Client: My target is a bacterial anti-sigma factor antagonist, with this sequence: MNVTRAEQDGILTFSLEGRLDTTTSPKLHEELIPAIDGTHDVVLDFSRLEYVSSAGLRVLLAAQKQSAARGTSLTLTGVNDEIMEIFEMTGFIDILTIE

My starting minibinder is: SKEEIRRRLNAIIERLIREGATASEFLEAAERLLNENFESFDLEAFDELKAFVEEIEDYPKAKFFRLTRRALRYFLEYVMRKAAEQ

Backbone model:
């Protein structure tokens, strides 16, 4: 999995490519969670992400909790239909901001 | 029947809410209901549901119960839909 970080106009964007699973989730956790420090709204770009496992979902939920605690937004963009079905059947759709 | 399974899930959920149940207790009861009513169901999807319910347990109790109710109901509909496609 590749993670690309960019900052523009006060928004911090993480572009994710590949698979977010047990093997790759630690990398995303290490890069994303510290970046949610209350100084930027964060966008996760899913447009090149193919798969999310339960390990990946735990990272996304941790990020949402931290963003809420810091008072900034976390927004997911470019979510494909397969990953969207996962969000719908698990209830993540009720707590994530997906555009 | 699908309606009976829905009624049983709803009854289980409301009982567990009254008892102040944990994420584990909700998930164990849901899994038992699913095993009783379906020959098989998507275990990877169930693990994803487990991740959700476990992670929301530290929310205030009312929010934890509300979100868990919706998640379990969504998952039952998913399981029933997949069973009908076979």

What is the site like?

Consultant: It is a mostly helical surface, with hydrophobic Leu57, Leu61, Ile86, Met89 and Phe92 alongside charged Arg58, Lys65, Glu85 and Asp94. The binder meets it mainly through helices 3 and 4. All structures and outcomes here are computed predictions, not measurements.

Client: Is complex formation favoured by glutamate 48 to aspartate with alanine 71 to methionine?

Consultant: Disfavoured, in the prediction. Glu48 on helix 3 lies against target Ser54, Leu57 and Ile86, while Ala71 on helix 4 grazes target Met89 and Thr90. No reliable pose emerges; shorter reach or added bulk could be responsible.

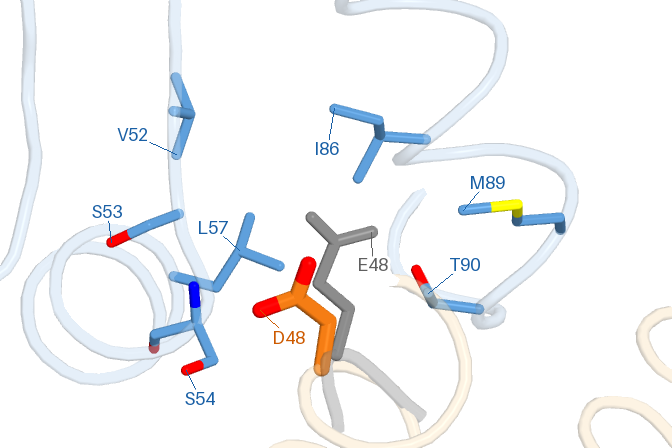
Glutamate 48 to aspartate on the earlier pose, near target Ser54, Leu57 and Ile86, with the old side chain gray, the new orange and the target blue. Only one of the repeated predictions is pictured each time, with dashes for its possible hydrogen bonds; the text goes by what most predictions agree on, which may be fewer bonds.

Client: Does tyrosine 74 to glutamate with arginine 81 to lysine help or hurt?

Consultant: It is predicted to hurt badly. On helix 4, Tyr74 covers target Met89 and Gly91, and Arg81 pairs with target Glu85. The variant's placement is uncertain, but glutamate may be repelled by target Glu88 and Asp94.

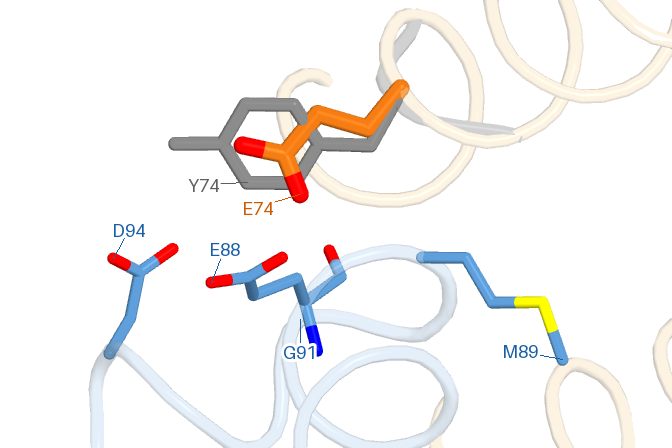
Tyrosine 74 to glutamate, overlaid near target Glu88, Met89 and Asp94.

Client: Would alanine 45 to glutamate with glutamate 55 to aspartate strengthen or weaken binding?

Consultant: It is predicted to weaken it. Ala45 touches target Met89, and Glu55 forms salt bridges with target Arg58 and Lys65. Without a dependable pose, charge beside methionine and a shorter acid are both suspects.

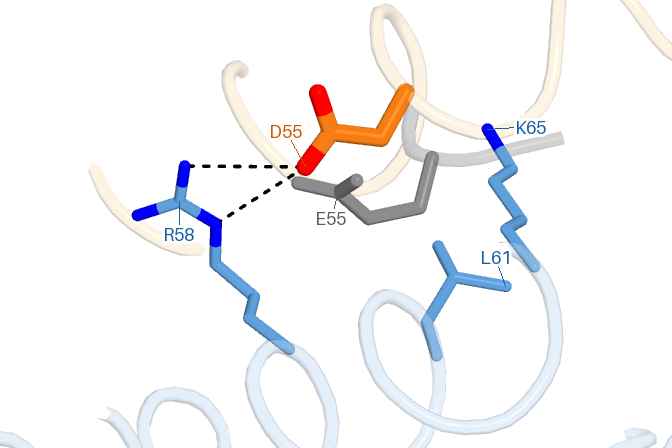
Glutamate 55 to aspartate, with target Arg58, Leu61 and Lys65.

Client: Does phenylalanine 52 to glycine favour the complex?

Consultant: The prediction strongly disfavours it. The ring sits against target Thr90, Gly91, Phe92 and Ile95. Glycine gives no settled pose, probably because it removes hydrophobic packing and loosens helix 3.

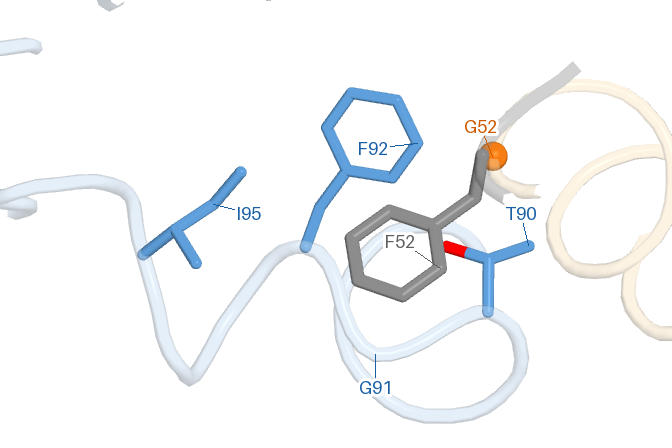
Phenylalanine 52 to glycine, overlaid near target Thr90, Phe92 and Ile95.

Client: How do you rate glutamate 48 to asparagine with phenylalanine 52 to histidine?

Consultant: It is expected to hurt greatly. Asparagine may fall short of target Leu57 and Ile86, and histidine is rather polar for the patch around target Phe92. The new contacts are uncertain.

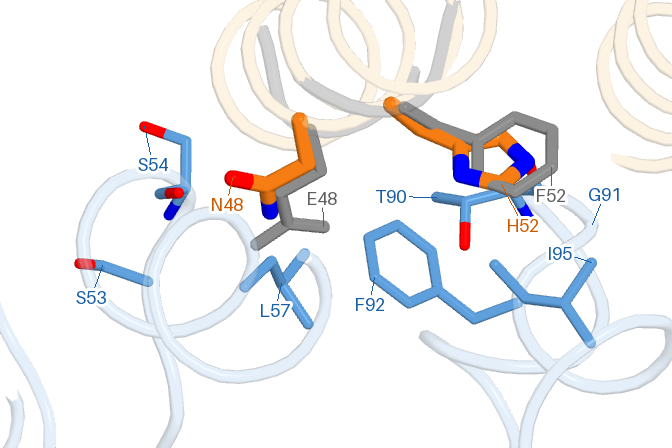
Glutamate 48 to asparagine and phenylalanine 52 to histidine, overlaid near target Leu57 and Phe92.

Client: Is binding stronger or weaker with glutamate 44 to phenylalanine?

Consultant: Weaker, as modelled. Glu44 on helix 3 hydrogen-bonds to target Tyr51. Phenylalanine's side chain cannot, which may explain why no clear pose forms.

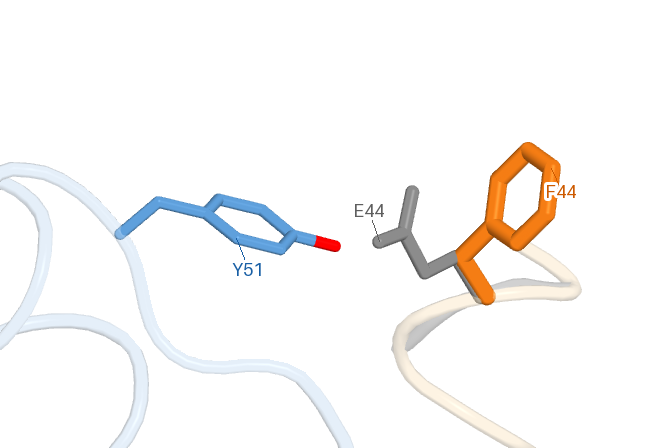
Glutamate 44 to phenylalanine, overlaid near target Tyr51.

Client: Is the complex favoured by isoleucine 12 to leucine?

Consultant: Favoured, in the prediction, so this replaces the start as the working design. Neither residue at this helix 1 position keeps contact with the target, so the contacts leave the gain unexplained.

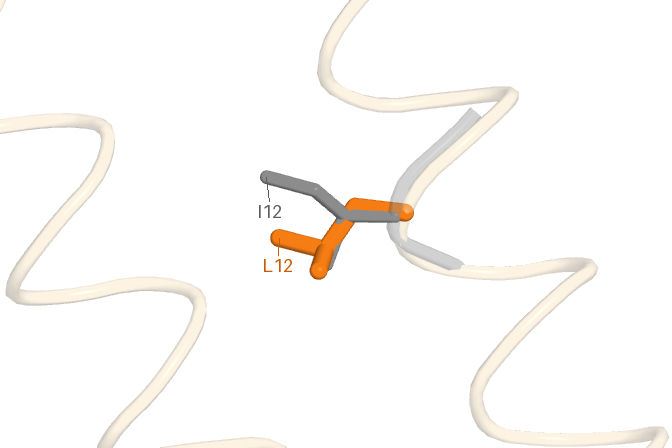
Isoleucine 12 to leucine, with no target residue close enough to draw.

Client: Does aspartate 47 to histidine with phenylalanine 75 to leucine help or hurt?

Consultant: It is predicted to hurt severely. Asp47 only brushes target Ser54, as Phe75 does target Met89. Such light contacts do not explain losing a reliable pose.

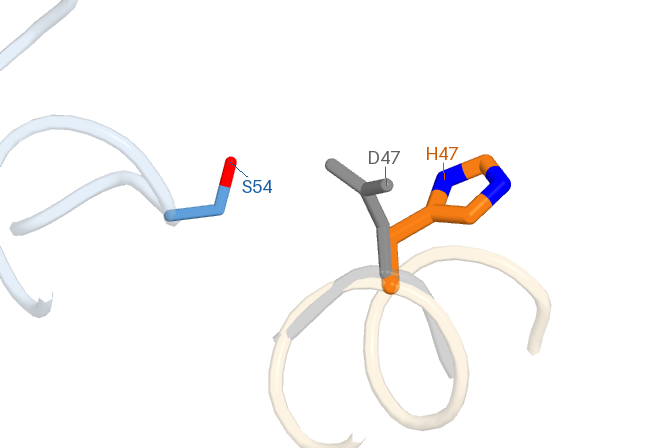
Aspartate 47 to histidine, overlaid near target Ser54.

Client: Would glutamate 54 to leucine with tyrosine 74 to arginine strengthen binding?

Consultant: It is predicted to weaken it. Binder Glu54's salt bridge to target Arg58 disappears, as does binder Ala51's packing there. Position 74 trades packing on target Met89 and Gly91 for Ile93, and its hydrogen bond to target Asp94 becomes a salt bridge. Releasing Arg58 may be the cost, though neither change is isolated.

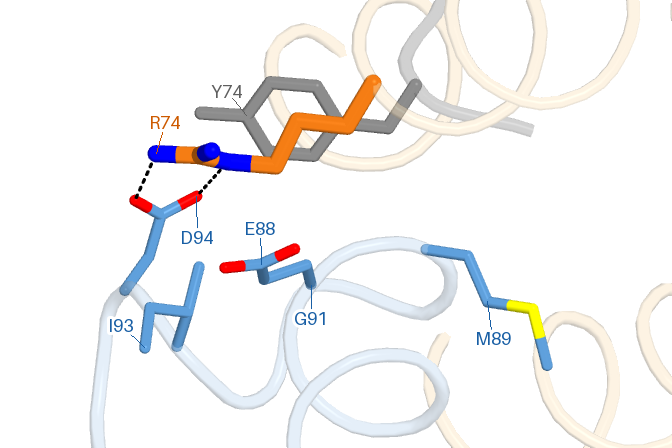
Tyrosine 74 to arginine, with target Met89, Ile93 and Asp94.

Client: Does phenylalanine 52 to glutamate with glutamate 54 to tryptophan favour the complex?

Consultant: It is strongly disfavoured, as computed. No pose is trustworthy, plausibly because a charge faces the patch around target Phe92 while target Arg58 loses an acidic partner.

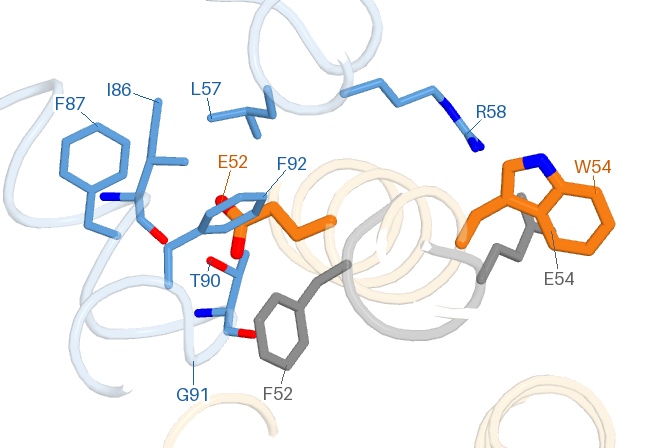
Phenylalanine 52 to glutamate and glutamate 54 to tryptophan, overlaid near target Arg58 and Phe92.

Client: How does aspartate 47 to asparagine rate?

Consultant: It hurts greatly in the prediction. Its faint contact with target Ser54 does not explain why the pose becomes uncertain. The two side chains are similar in size, so the charge may matter.

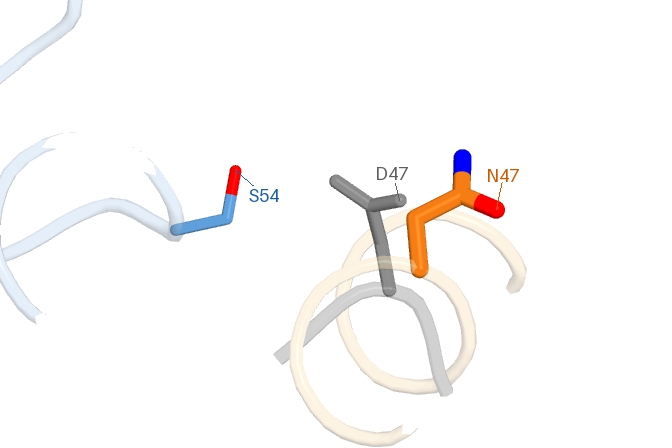
Aspartate 47 to asparagine, with target Ser54.

Client: Does alanine 51 to glycine with isoleucine 56 to leucine strengthen or weaken binding?

Consultant: Predicted binding is far weaker. Ala51 rests on target Ser54 and Arg58, while Ile56 skims target Leu61, Lys65 and Ile95. With no firm pose, I can only suggest lost packing or a floppier helix 3.

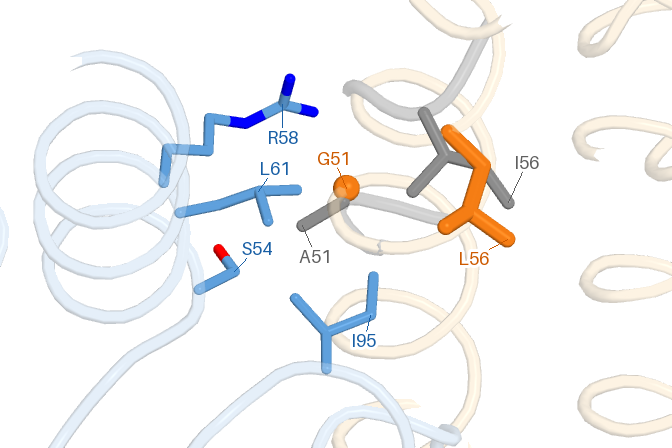
Alanine 51 to glycine and isoleucine 56 to leucine, overlaid near target Ser54, Arg58 and Leu61.

Client: Is the complex favoured by tyrosine 59 to arginine?

Consultant: The prediction heavily disfavours it. This loop tyrosine lies against target Lys65. Arginine yields no convincing pose, perhaps because two positive charges would meet.

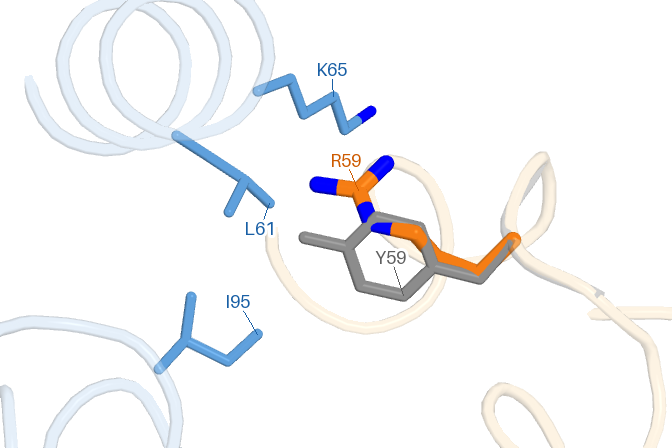
Tyrosine 59 to arginine, overlaid near target Leu61 and Lys65.

Client: Does phenylalanine 52 to valine with tyrosine 74 to arginine help or hurt?

Consultant: It is predicted to help greatly, and both changes join the working design. Binder Val52 keeps target Thr90 and Phe92, gives up Gly91 and Ile95, and adds Leu61. Arg74 stays against target Met89 and forms a salt bridge with Asp94, while binder Leu49 gains target Thr90. A smaller hydrophobic residue and a complementary charge seem to suit, but the credit cannot be divided.

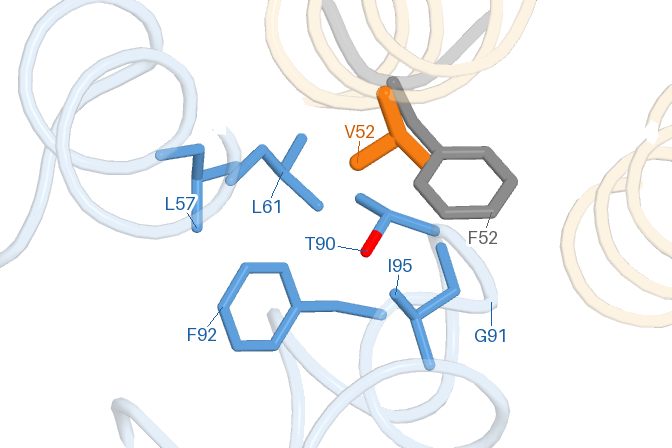
Phenylalanine 52 to valine, with target Leu61, Thr90 and Phe92.

Client: Is binding stronger or weaker with alanine 45 to methionine and leucine 49 to serine?

Consultant: Much weaker, as modelled. These helix 3 residues touch target Met89 and Thr90, respectively. Methionine may crowd the interface and serine may leave a gap, though the pose is unresolved.

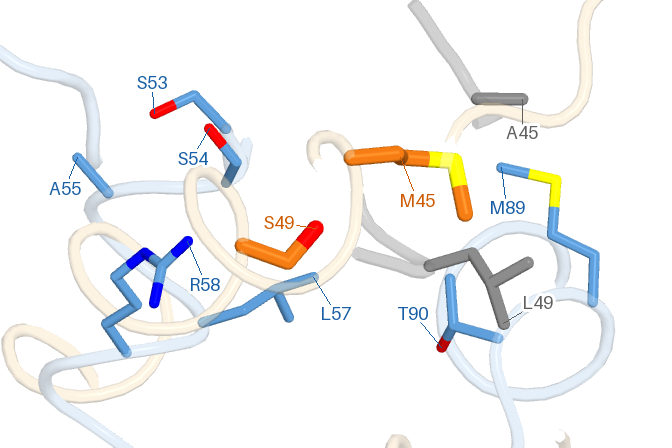
Alanine 45 to methionine and leucine 49 to serine, overlaid near target Met89 and Thr90.

Client: Does glutamate 54 to histidine with glutamate 55 to valine favour the complex?

Consultant: It is predicted to be strongly disfavoured. Both acids pair with target Arg58, and Glu55 also with target Lys65. Removing them together may be why no dependable pose remains.

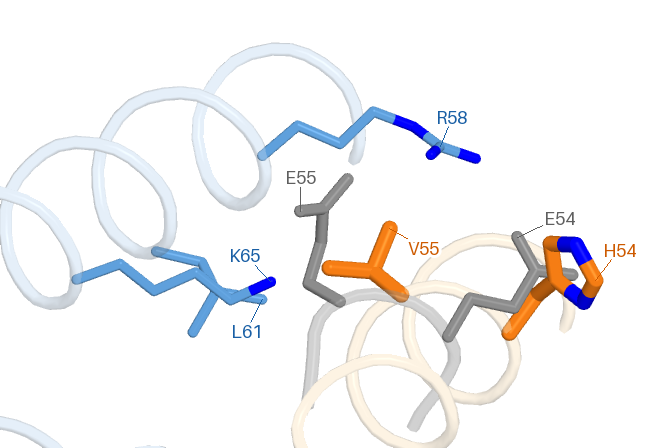
Glutamate 54 to histidine and glutamate 55 to valine, with target Arg58, Leu61 and Lys65.

Client: How do you rate glutamate 48 to glutamine with glutamate 55 to glycine?

Consultant: It helps in the prediction, and both enter the working design. Gln48 keeps glutamate's packing, adds target Met89, and hydrogen-bonds to target Tyr51 and the backbone of target Val52. Gly55 retains only the backbone hydrogen bond to target Lys65. Binder Ile56 takes over target Leu61 from binder Val52. A neutral amide that can donate hydrogen bonds may outweigh the lost salt bridges, though neither change is tested alone.

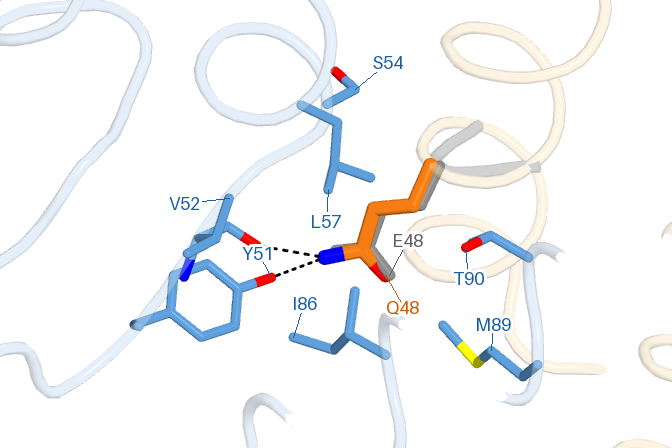
Glutamate 48 to glutamine, with target Tyr51, Val52 and Met89.

Client: Would lysine 50 to alanine with arginine 74 to tyrosine strengthen or weaken binding?

Consultant: It is predicted to weaken it sharply. Lys50 hardly reaches target Arg58, and alanine makes no lasting contact. The pose shifts: Tyr74 sits by target Ser54, Leu57 and Ile86 without arginine's salt bridge to Asp94, and Gln48 loses target Tyr51, Ile86 and Met89. That bridge may help hold the binder in register.

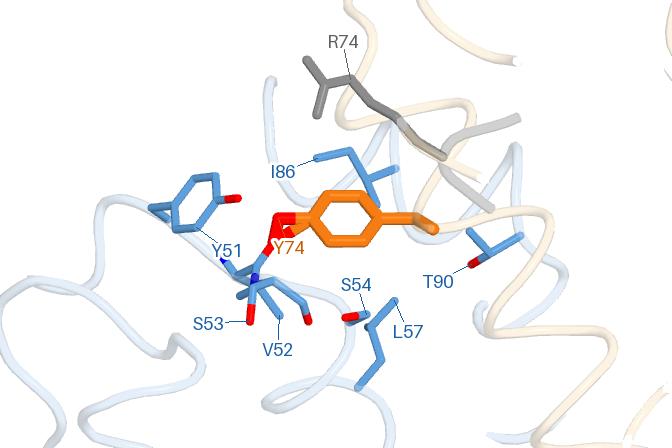
Arginine 74 to tyrosine, with the old binder laid onto the new pose near target Val52, Leu57 and Ile86.

Client: Which design ranks best overall?

Consultant: The one carrying Leu12, Gln48, Val52, Gly55 and Arg74, predicted to be far better than the start: SKEEIRRRLNALIERLIREGATASEFLEAAERLLNENFESFDLEAFDQLKAVVEGIEDYPKAKFFRLTRRALRRFLEYVMRKAAEQ

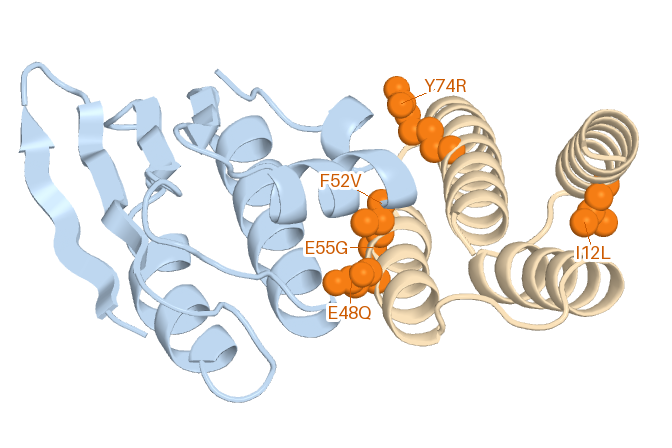
The final complex, with the target pale blue, the binder pale orange and side chains that differ from the start as orange spheres.

Client: What does this target want from a binder?

Consultant: On helix 3, the predictions favour glutamine at 48 for hydrogen bonds to the target's Tyr51 loop, hydrophobic residues at 49, 52 and 56, and alanines at 45 and 51. Around these, they favour complementary charges: binder Glu54 and Asp58 face target Arg58 and Lys65, binder Arg70 and Arg74 face target Asp94, and binder Arg81 and Lys82 face target Glu85. Binder Phe75 and Tyr78 cover target Met89.

Much of that rests on paired changes or modelled contacts alone. The single changes support leucine at 12 and argue against phenylalanine at 44, asparagine at 47, glycine at 52 and arginine at 59.